The target is a helix-turn-helix type 11 domain-containing protein from Cytophagia.

Target sequence: MEKQIERIERLHNLIRLKATGTPKECAEKLEISERQLYRLLDLMKELGAPVYYEVYYRAYCYEYEVEWSFGFKKLIKTY

Starting antibody Fv, numbered sequentially along each chain: VH: EVQLVQSGAEVKKPGASVKVSCKASGYTFRPRAIYWVRQAPGQGLEWIGEIAIPKGKTNFNEKFKSRATLTVDTSTSTAYLELSSLRSEDTAVYYCARMTISGYWGQGTLVTVSS VL: DIQMTQSPSSLSASVGDRVTITCKASQNVYDNLAWFQQKPGKAPKGLIYSAKFKRSGVPSRFSGSGSGTDFTLTISSLQPEDFATYYCQQRFTLPLTFGQGTKVEIK

Computed backbone of the complex, before any changes:
């Protein structure tokens, strides 16, 4: 539990700075498997993170600026 | 509603140039890329290139690099594709799009190149 | 260049059928795969990003799966409005490339 929160924080900072590198490089930086990286990225997207892979930077990026916090955000319905 | 609205259809002769506009409405341009894709009649989709906003950095499909110019005017929220030295095989519908998470496409601009 | 190959090229199905379309990349693209729907005479519409995440407003009957080189788009219960051509696209390396398309016709 605490490891996953720490990993999300580290991944968030790498994404914010466009410093993840490729999926392989990012997994190496976080000292996790590529499969674990996919799970973290998927979790972040399920929580509303606007993360995508940008080919120009060869790195994961946010579509718009976000803040990471430990709390829950108000649910905004987009339907 | 977010929309990408493109300029109208064009008819051109071989050797001419065409400039297609793509105006974003319903939101302010964000730091993001506008992508350009074309589709020849009855054919699939072909990526032309992209332009990053606001700095205007570009990436091109090598096939188009010598003939294509991408620009952006942030004050009007409008992106432009200019394709020069047109040939009949350039006849296609040209689309602008945001292909990240917000996958909005323009309505398309038919460019017909005929002698 | 990464080639994207879709299967099948076309299919016919009845309303209510489960439809599966596959997309194969010639090289690893990880999860950097998008799916688009295009109806005749209209611009493509994004359905899925990052292999399996639906864009806002996409019906729940659409789902994506896969990673690496093998990807699937599934329509769990085909509706009349799903008559369209579907494309996959990789966004891992330049040039960005699309599959050749899968035309879905309603019987």
């Amino acid at each position: 539990m605490e490891k996953q929160i720490e990993r999300i924080e580290r991944l968030h900072n790498l994404i914010r700075l466009k410093a993840t590198g490729t999926p392989k490089e990012c997994a190496e930086k976080l000292e996790i498997s590529e499969r674990q990286l996919y799970r973290l990225l998927d979790l972040m997207k399920e929580l509303g993170a606007p993360v995508y892979y940008e080919v120009y930077y060869r790195a994961y990026c946010y579509e718009y600026e976000v803040e990471w916090s430990f709390g829950f955000k108000k649910l905004i319905k987009t339907y | 509603e977010v929309q990408l609205v493109q300029s109208g259809a064009e008819v051109k002769k071989p050797g001419a140039s065409v400039k297609v506009s793509c105006k974003a409405s319903g939101y302010t341009f964000r730091p993001r890329a506008i992508y350009w894709v074309r589709q020849a009649p009855g054919q699939g989709l072909e990526w032309i290139g992209e332009i990053a906003i606001p700095k205007g950095k570009t990436n091109f499909n090598e096939k188009f690099k010598s003939r294509a110019t991408l620009t952006v005017d942030t004050s009007t929220s409008t992106a432009y594709l200019e394709l020069s030295s047109l040939r009949s095989e350039d006849t296609a519908v040209y689309y602008c799009a945001r292909m990240t998470i917000s996958g909005y496409w323009g309505q398309g601009t038919l460019v017909t190149v005929s002698s | 260049d990464i080639q994207m190959t879709q299967s099948p090229s076309s299919l016919s199905a009845s309303v209510g059928d489960r439809v599966t379309i596959t997309c194969k990349a010639s090289q690893n693209v990880y999860d950097n795969l998008a799916w688009f729907q295009q109806k005749p005479g209209k611009a493509p519409k994004g359905l899925i990003y990052s292999a399996k995440f639906k864009r806002s407003g996409v019906p729940s009957r659409f789902s994506g799966s896969g990673s690496g080189t093998d990807f699937t788009l599934t329509i769990s219960s085909l509706q009349p409005e799903d008559f369209a051509t579907y494309y996959c696209q990789q966004r891992f390396t330049l040039p960005l490339t699309f599959g050749q398309g899968t035309k879905v016709e309603i019987k």

All structures and binding effects described here are computed predictions, not experimental observations.

## Mutant 1: VL N32G

VL Asn32, in CDR-L1, rests against Tyr53 on a strand of the target. N32G removes its side chain, and the predicted call is that binding does not change.

Glycine keeps no lasting contact with the target, while VH Ile101 gains one with target Glu63. The asparagine probably contributes little, since it can be lost without cost. The starting design remains the current lead.

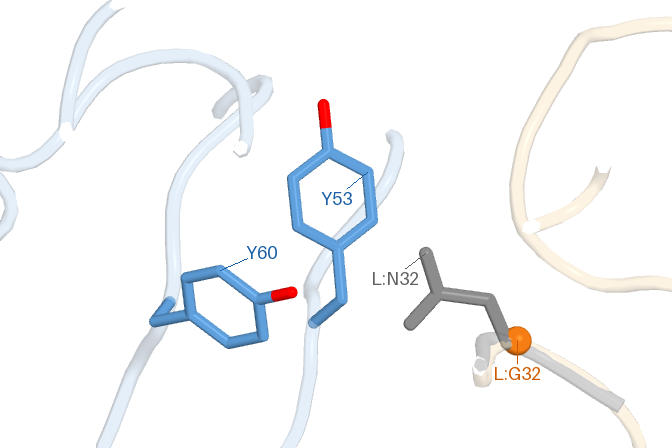
VL N32G is shown with the old side chain in gray, the new residue in orange, and target Tyr53 and Tyr60 in blue. The close-ups each come from a single predicted structure, whose polar contacts are dashed; the text counts only contacts that most of the models share.

## Mutant 2: VL L94Y

VL Leu94, in CDR-L3, touches target Val55. Following L94Y, the complex is predicted to be more stable.

Tyrosine keeps the Val55 contact and also reaches target Tyr56. The longer, aromatic side chain likely covers more of this helical patch than leucine can. L94Y is carried forward into the current lead.

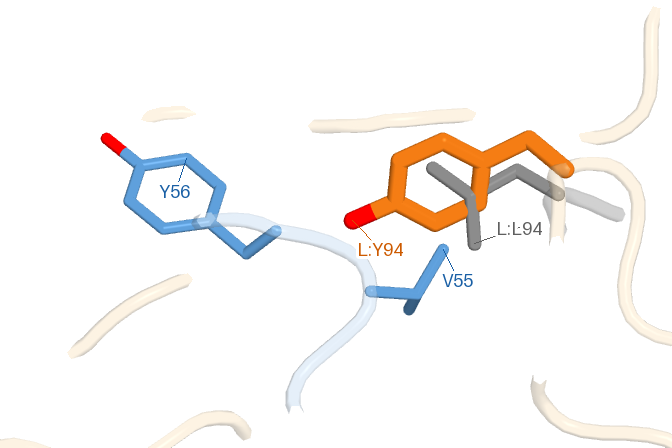
VL L94Y is shown beside target Val55 and Tyr56.

## Mutant 3: VH T100S

VH Thr100, in CDR-H3, forms a hydrogen bond with target Glu63. The modelled affinity with T100S roughly equals that of the current lead.

Serine preserves the bond and lies against target Tyr52. Both residues carry a hydroxyl, which suggests that threonine's extra methyl group is dispensable. Threonine stays.

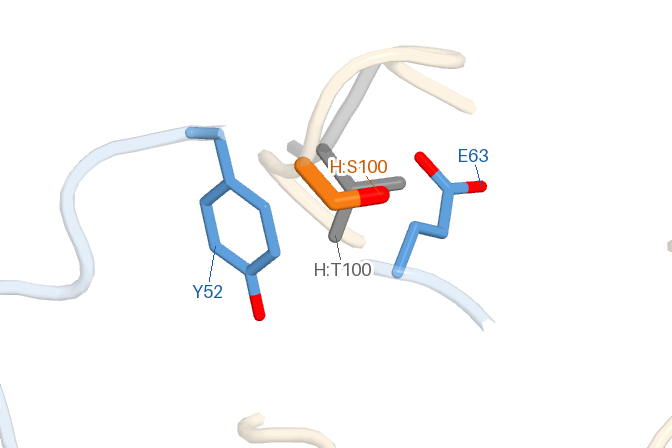
VH T100S is shown with target Tyr52 and Glu63.

## Mutant 4: VH I101S

VH Ile101, also in CDR-H3, sits against target Pro50, Val51, Tyr52 and Glu63. For I101S, the prediction is reduced binding.

Serine makes a hydrogen bond to Glu63 but gives up the isoleucine's packing, and VH Arg32 loses its own contacts with that glutamate. A new hydrogen bond must compete with water, and here it apparently cannot repay the loss of buried nonpolar surface. The mutation is dropped.

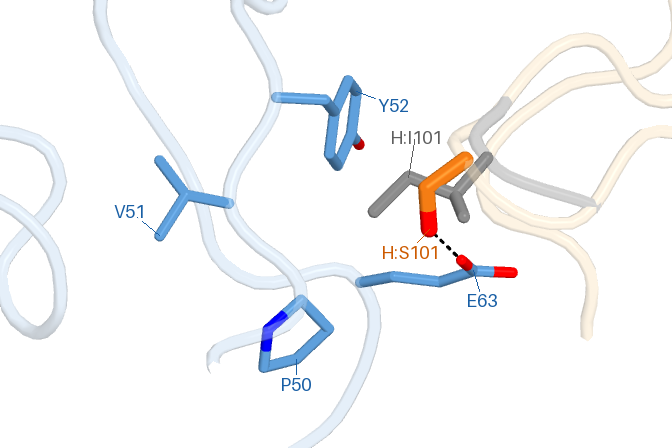
VH I101S is shown among target Pro50, Val51, Tyr52 and Glu63.

## Mutant 5: VL T93I

VL Thr93, in CDR-L3, only grazes target Val55. After T93I, the modelled complex is about as stable as before.

Isoleucine likewise just brushes Val55, so its added hydrophobic surface probably goes unused. Elsewhere, VH Arg32 lets go of target Glu63 and sits near the similarly charged target Lys18. The current lead is unchanged.

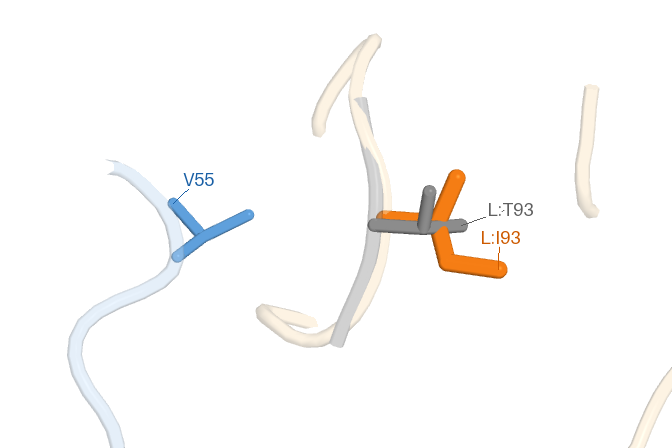
VL T93I is shown near target Val55.

## Mutant 6: VL S50W

VL Ser50, in CDR-L2, is hydrogen-bonded to target Lys45. The predicted affinity conferred by S50W falls far below that of the current lead.

The mutant cannot be placed on the target with confidence, so there are no reliable new contacts to explain the result. One possibility is that the bulky indole does not fit where serine sits. Serine is retained.

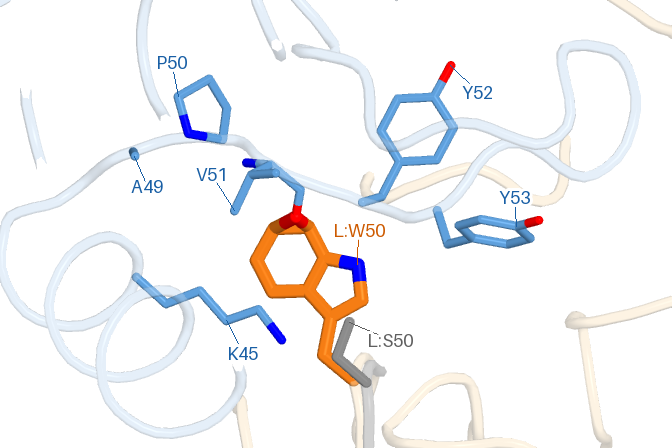
VL S50W is shown with target Lys45 and the stretch from Ala49 to Tyr53.

## Mutant 7: VL D31R

VL Asp31, in CDR-L1, faces a target helix, where it touches Tyr38, forms a salt bridge with Lys45 and lies close to Asp42. D31R reverses its charge, and the predicted call is enhanced binding.

Arginine still touches Tyr38 and now forms a salt bridge with Asp42. The bridge to Lys45 disappears, as do the VL Ser50 hydrogen bond to that lysine and the VH Arg32 contacts with target Glu63. Turning repulsion from Asp42 into attraction seems to outweigh these losses. D31R joins the current lead.

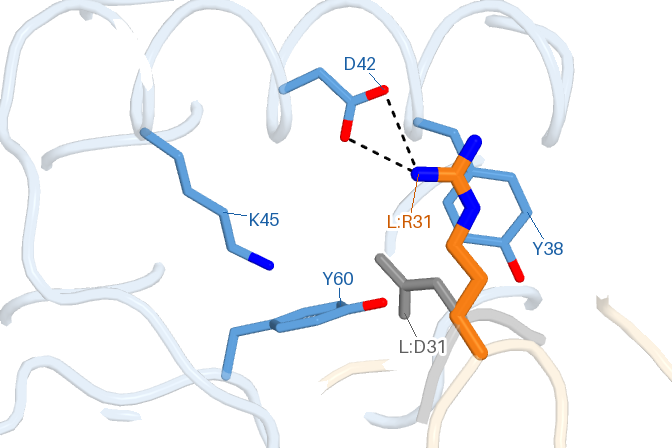
VL D31R is shown with target Tyr38, Asp42, Lys45 and Tyr60.

## Mutant 8: VL F92L

In the current lead, VL Phe92 of CDR-L3 contacts target Thr22 and Tyr53. Following F92L, the computed stability of the complex is essentially unchanged.

Leucine holds on to Tyr53 alone. New contacts appear elsewhere, including hydrogen bonds from VL Tyr49 to target Lys45 and from VH Arg32 to the backbone of target Glu63. A smaller hydrophobic residue appears sufficient but offers no advantage, so phenylalanine stays.

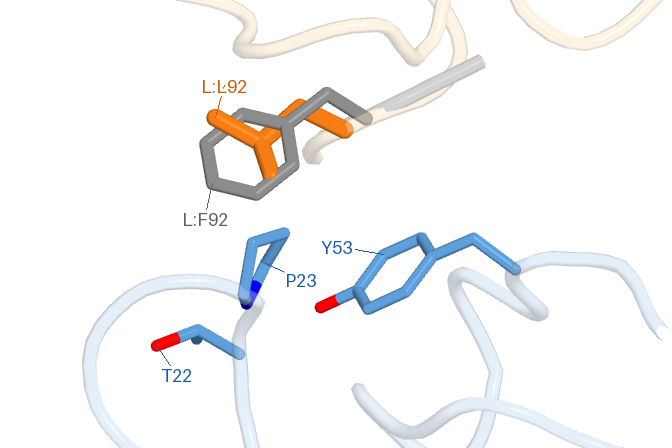
VL F92L is shown beside target Thr22, Pro23 and Tyr53.

## Mutant 9: VL F53W

VL Phe53, in CDR-L2, lies across Asp42 and Lys45 of the target helix. The expected affinity with F53W exceeds that of the current lead.

Tryptophan keeps both contacts, extends to target Glu46 and donates a hydrogen bond to Asp42. Meanwhile, VH Thr100 replaces VH Ile101 in packing against target Glu63. The indole probably helps by combining a broader surface with an NH donor that phenylalanine lacks. F53W is kept.

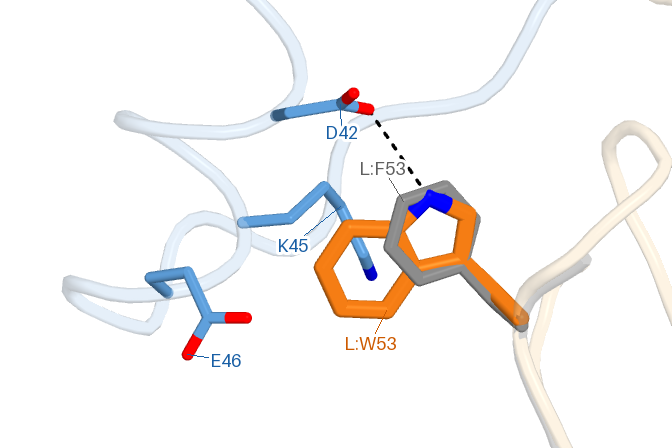
VL F53W is shown with target Asp42, Lys45 and Glu46.

## Mutant 10: VH K55L

VH Lys55, in CDR-H2, has no persistent contact with the target. For K55L, the prediction is no appreciable effect on binding.

Leucine finds no partner either. The position is presumably too far from the target for its charge or hydrophobicity to matter, and the mutation is set aside.

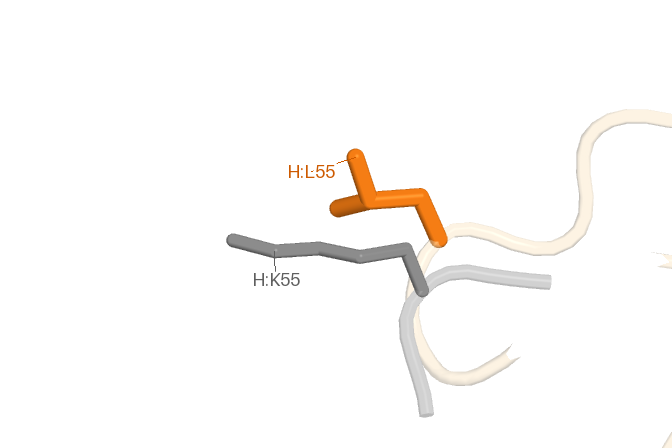
VH K55L is shown with no target residue near enough to be drawn.

## Mutant 11: VH R32Y

VH Arg32, in CDR-H1, now forms a hydrogen bond with target Tyr52, rests against target Glu54 and Tyr57, and makes a salt bridge with that glutamate. After R32Y, the complex is predicted to be about equally stable.

Tyrosine touches target Lys18, Tyr52, Tyr57 and Glu63 and forms a hydrogen bond with the backbone of target Tyr62. VH Ile101 also regains its packing with Glu63. The added packing seems to balance the lost salt bridge. Arginine remains.

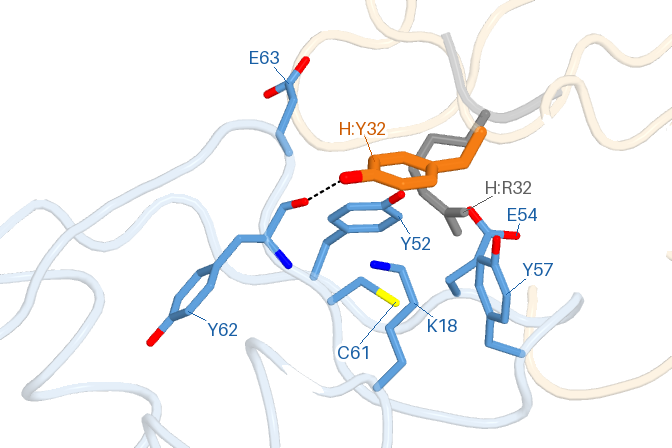
VH R32Y is shown among target residues including Lys18, Tyr52, Glu54, Tyr57, Tyr62 and Glu63.

## Mutant 12: VL R31W

VL Arg31 leans on target Tyr38 and pairs with target Asp42. The computed affinity conferred by R31W trails that of the current lead.

Tryptophan contacts Tyr38 and target Glu34 but cannot form the salt bridge, and neighbouring VL Tyr30 loses touch with target Lys24. Together with D31R, this suggests that positive charge matters more here than size alone. The current lead keeps arginine.

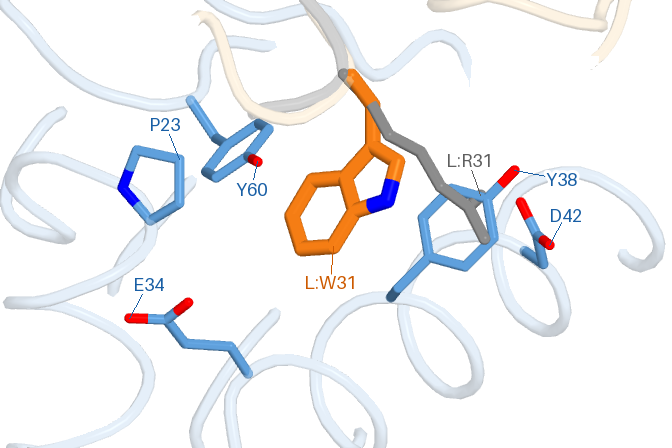
VL R31W is shown with target Pro23, Glu34, Tyr38, Asp42 and Tyr60.

## Mutant 13: VL Y49F

VL Tyr49, a framework residue, makes only glancing contact with target Lys45 and Val51. Y49F removes its hydroxyl, and the predicted call is that binding stays about the same.

Phenylalanine skims the same residues, so the hydroxyl appears to add little in this setting. The mutation is not adopted.

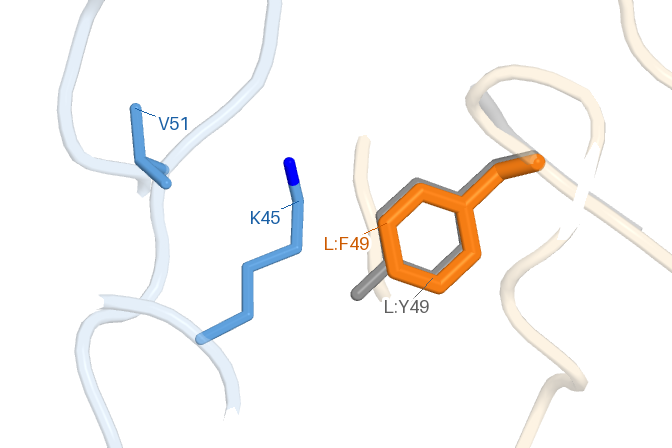
VL Y49F is shown near target Lys45 and Val51.

## Mutant 14: VL N32L

VL Asn32 still rests against target Tyr53. Following N32L, the modelled complex is more stable.

Leucine touches both Tyr53 and target Pro23. The surrounding contacts shift too: among other changes, VL Trp53 moves its packing from target Asp42 to Leu41, VL Lys52 settles against Asp42, and VL Phe92 and Tyr94 release target Tyr53 and Tyr56, respectively. Since glycine brings no predicted gain here, the benefit likely comes from adding nonpolar contact and not simply from removing the amide. N32L enters the current lead.

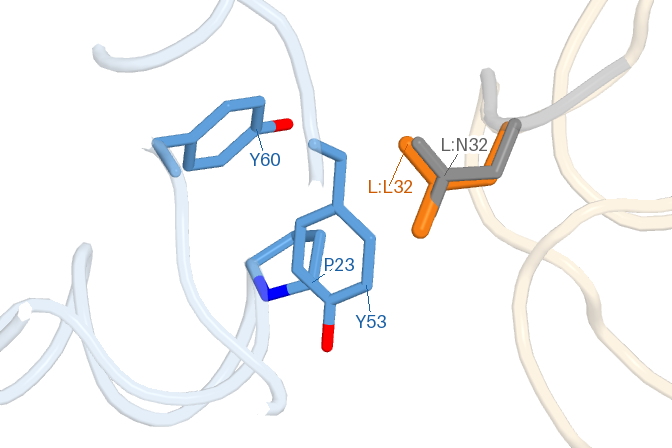
VL N32L is shown with target Pro23, Tyr53 and Tyr60.

## Mutant 15: VL L32M

VL Leu32 contacts target Pro23 and Tyr53. The predicted affinity with L32M about matches that of the current lead.

Methionine keeps both partners and reaches target Tyr60. The packing that VL Trp53, Phe92 and Tyr94 lose with N32L returns, while VL Tyr30 parts from target Glu34. The extra contacts bring no clear gain, perhaps because flexible methionine costs more to hold in place. Leucine is retained.

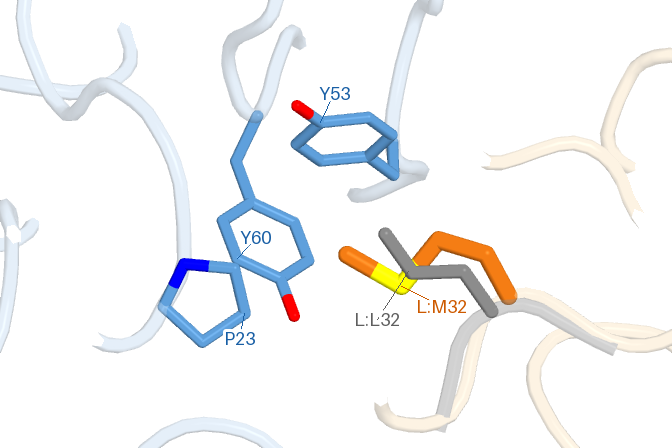
VL L32M is shown beside target Pro23, Tyr53 and Tyr60.

## Mutant 16: VH T100S

In the current lead, VH Thr100 touches target Tyr52 and Glu63 and forms a hydrogen bond with the latter. T100S is tried in this newer background, and the prediction is no real change in binding.

Serine keeps its hold on Glu63 but not on Tyr52, and VL Tyr94 regains target Tyr56. As before, the preserved hydroxyl probably explains the tolerance. Threonine stays.

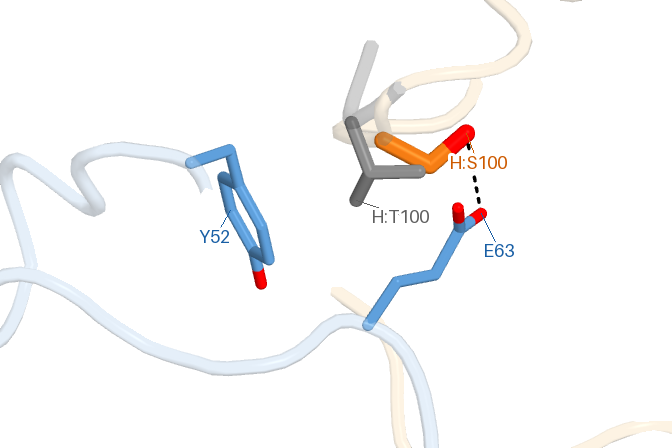
VH T100S is shown next to target Tyr52 and Glu63.

## The final design and what the target wants

The best design is mutant 14, which carries VL D31R, N32L, F53W and L94Y with an unchanged VH. It is predicted to bind far better than the starting design, and its interface is modelled with confidence.

Final sequence: VH: EVQLVQSGAEVKKPGASVKVSCKASGYTFRPRAIYWVRQAPGQGLEWIGEIAIPKGKTNFNEKFKSRATLTVDTSTSTAYLELSSLRSEDTAVYYCARMTISGYWGQGTLVTVSS VL: DIQMTQSPSSLSASVGDRVTITCKASQNVYRLLAWFQQKPGKAPKGLIYSAKWKRSGVPSRFSGSGSGTDFTLTISSLQPEDFATYYCQQRFTYPLTFGQGTKVEIK

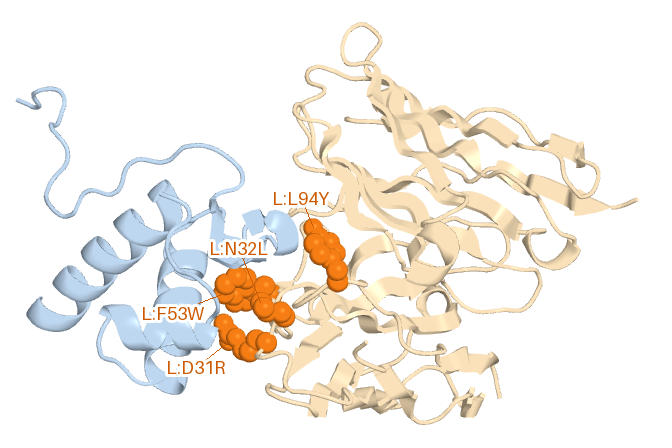
The whole final complex is shown with the target in pale blue, the binder in pale orange, and side chains that differ from the start as orange spheres.

Around target Asp42, the predictions favor positive charge and hydrogen-bond donors. Arginine at VL 31 forms a salt bridge alongside that of VL Lys52, and tryptophan at VL 53 donates a hydrogen bond while covering the helix. Nearby, they favor filling nonpolar patches: leucine or methionine at VL 32 against target Pro23 and Tyr53, and tyrosine at VL 94 against target Val55, although its reach to Tyr56 comes and goes.

In VH, they favor keeping hydrophobic Ile101 against target Pro50 and Tyr52. The hydroxyls of VH Thr100 and Ser102 engage target Glu63, and serine serves about as well at VH 100. The substitutions tried at VH 32 and 55 and at VL 49, 92 and 93 make little predicted difference.

The predictions argue against aspartate or tryptophan at VL 31, against a small polar residue at VH 101, and most strongly against a side chain as bulky as tryptophan at VL 50.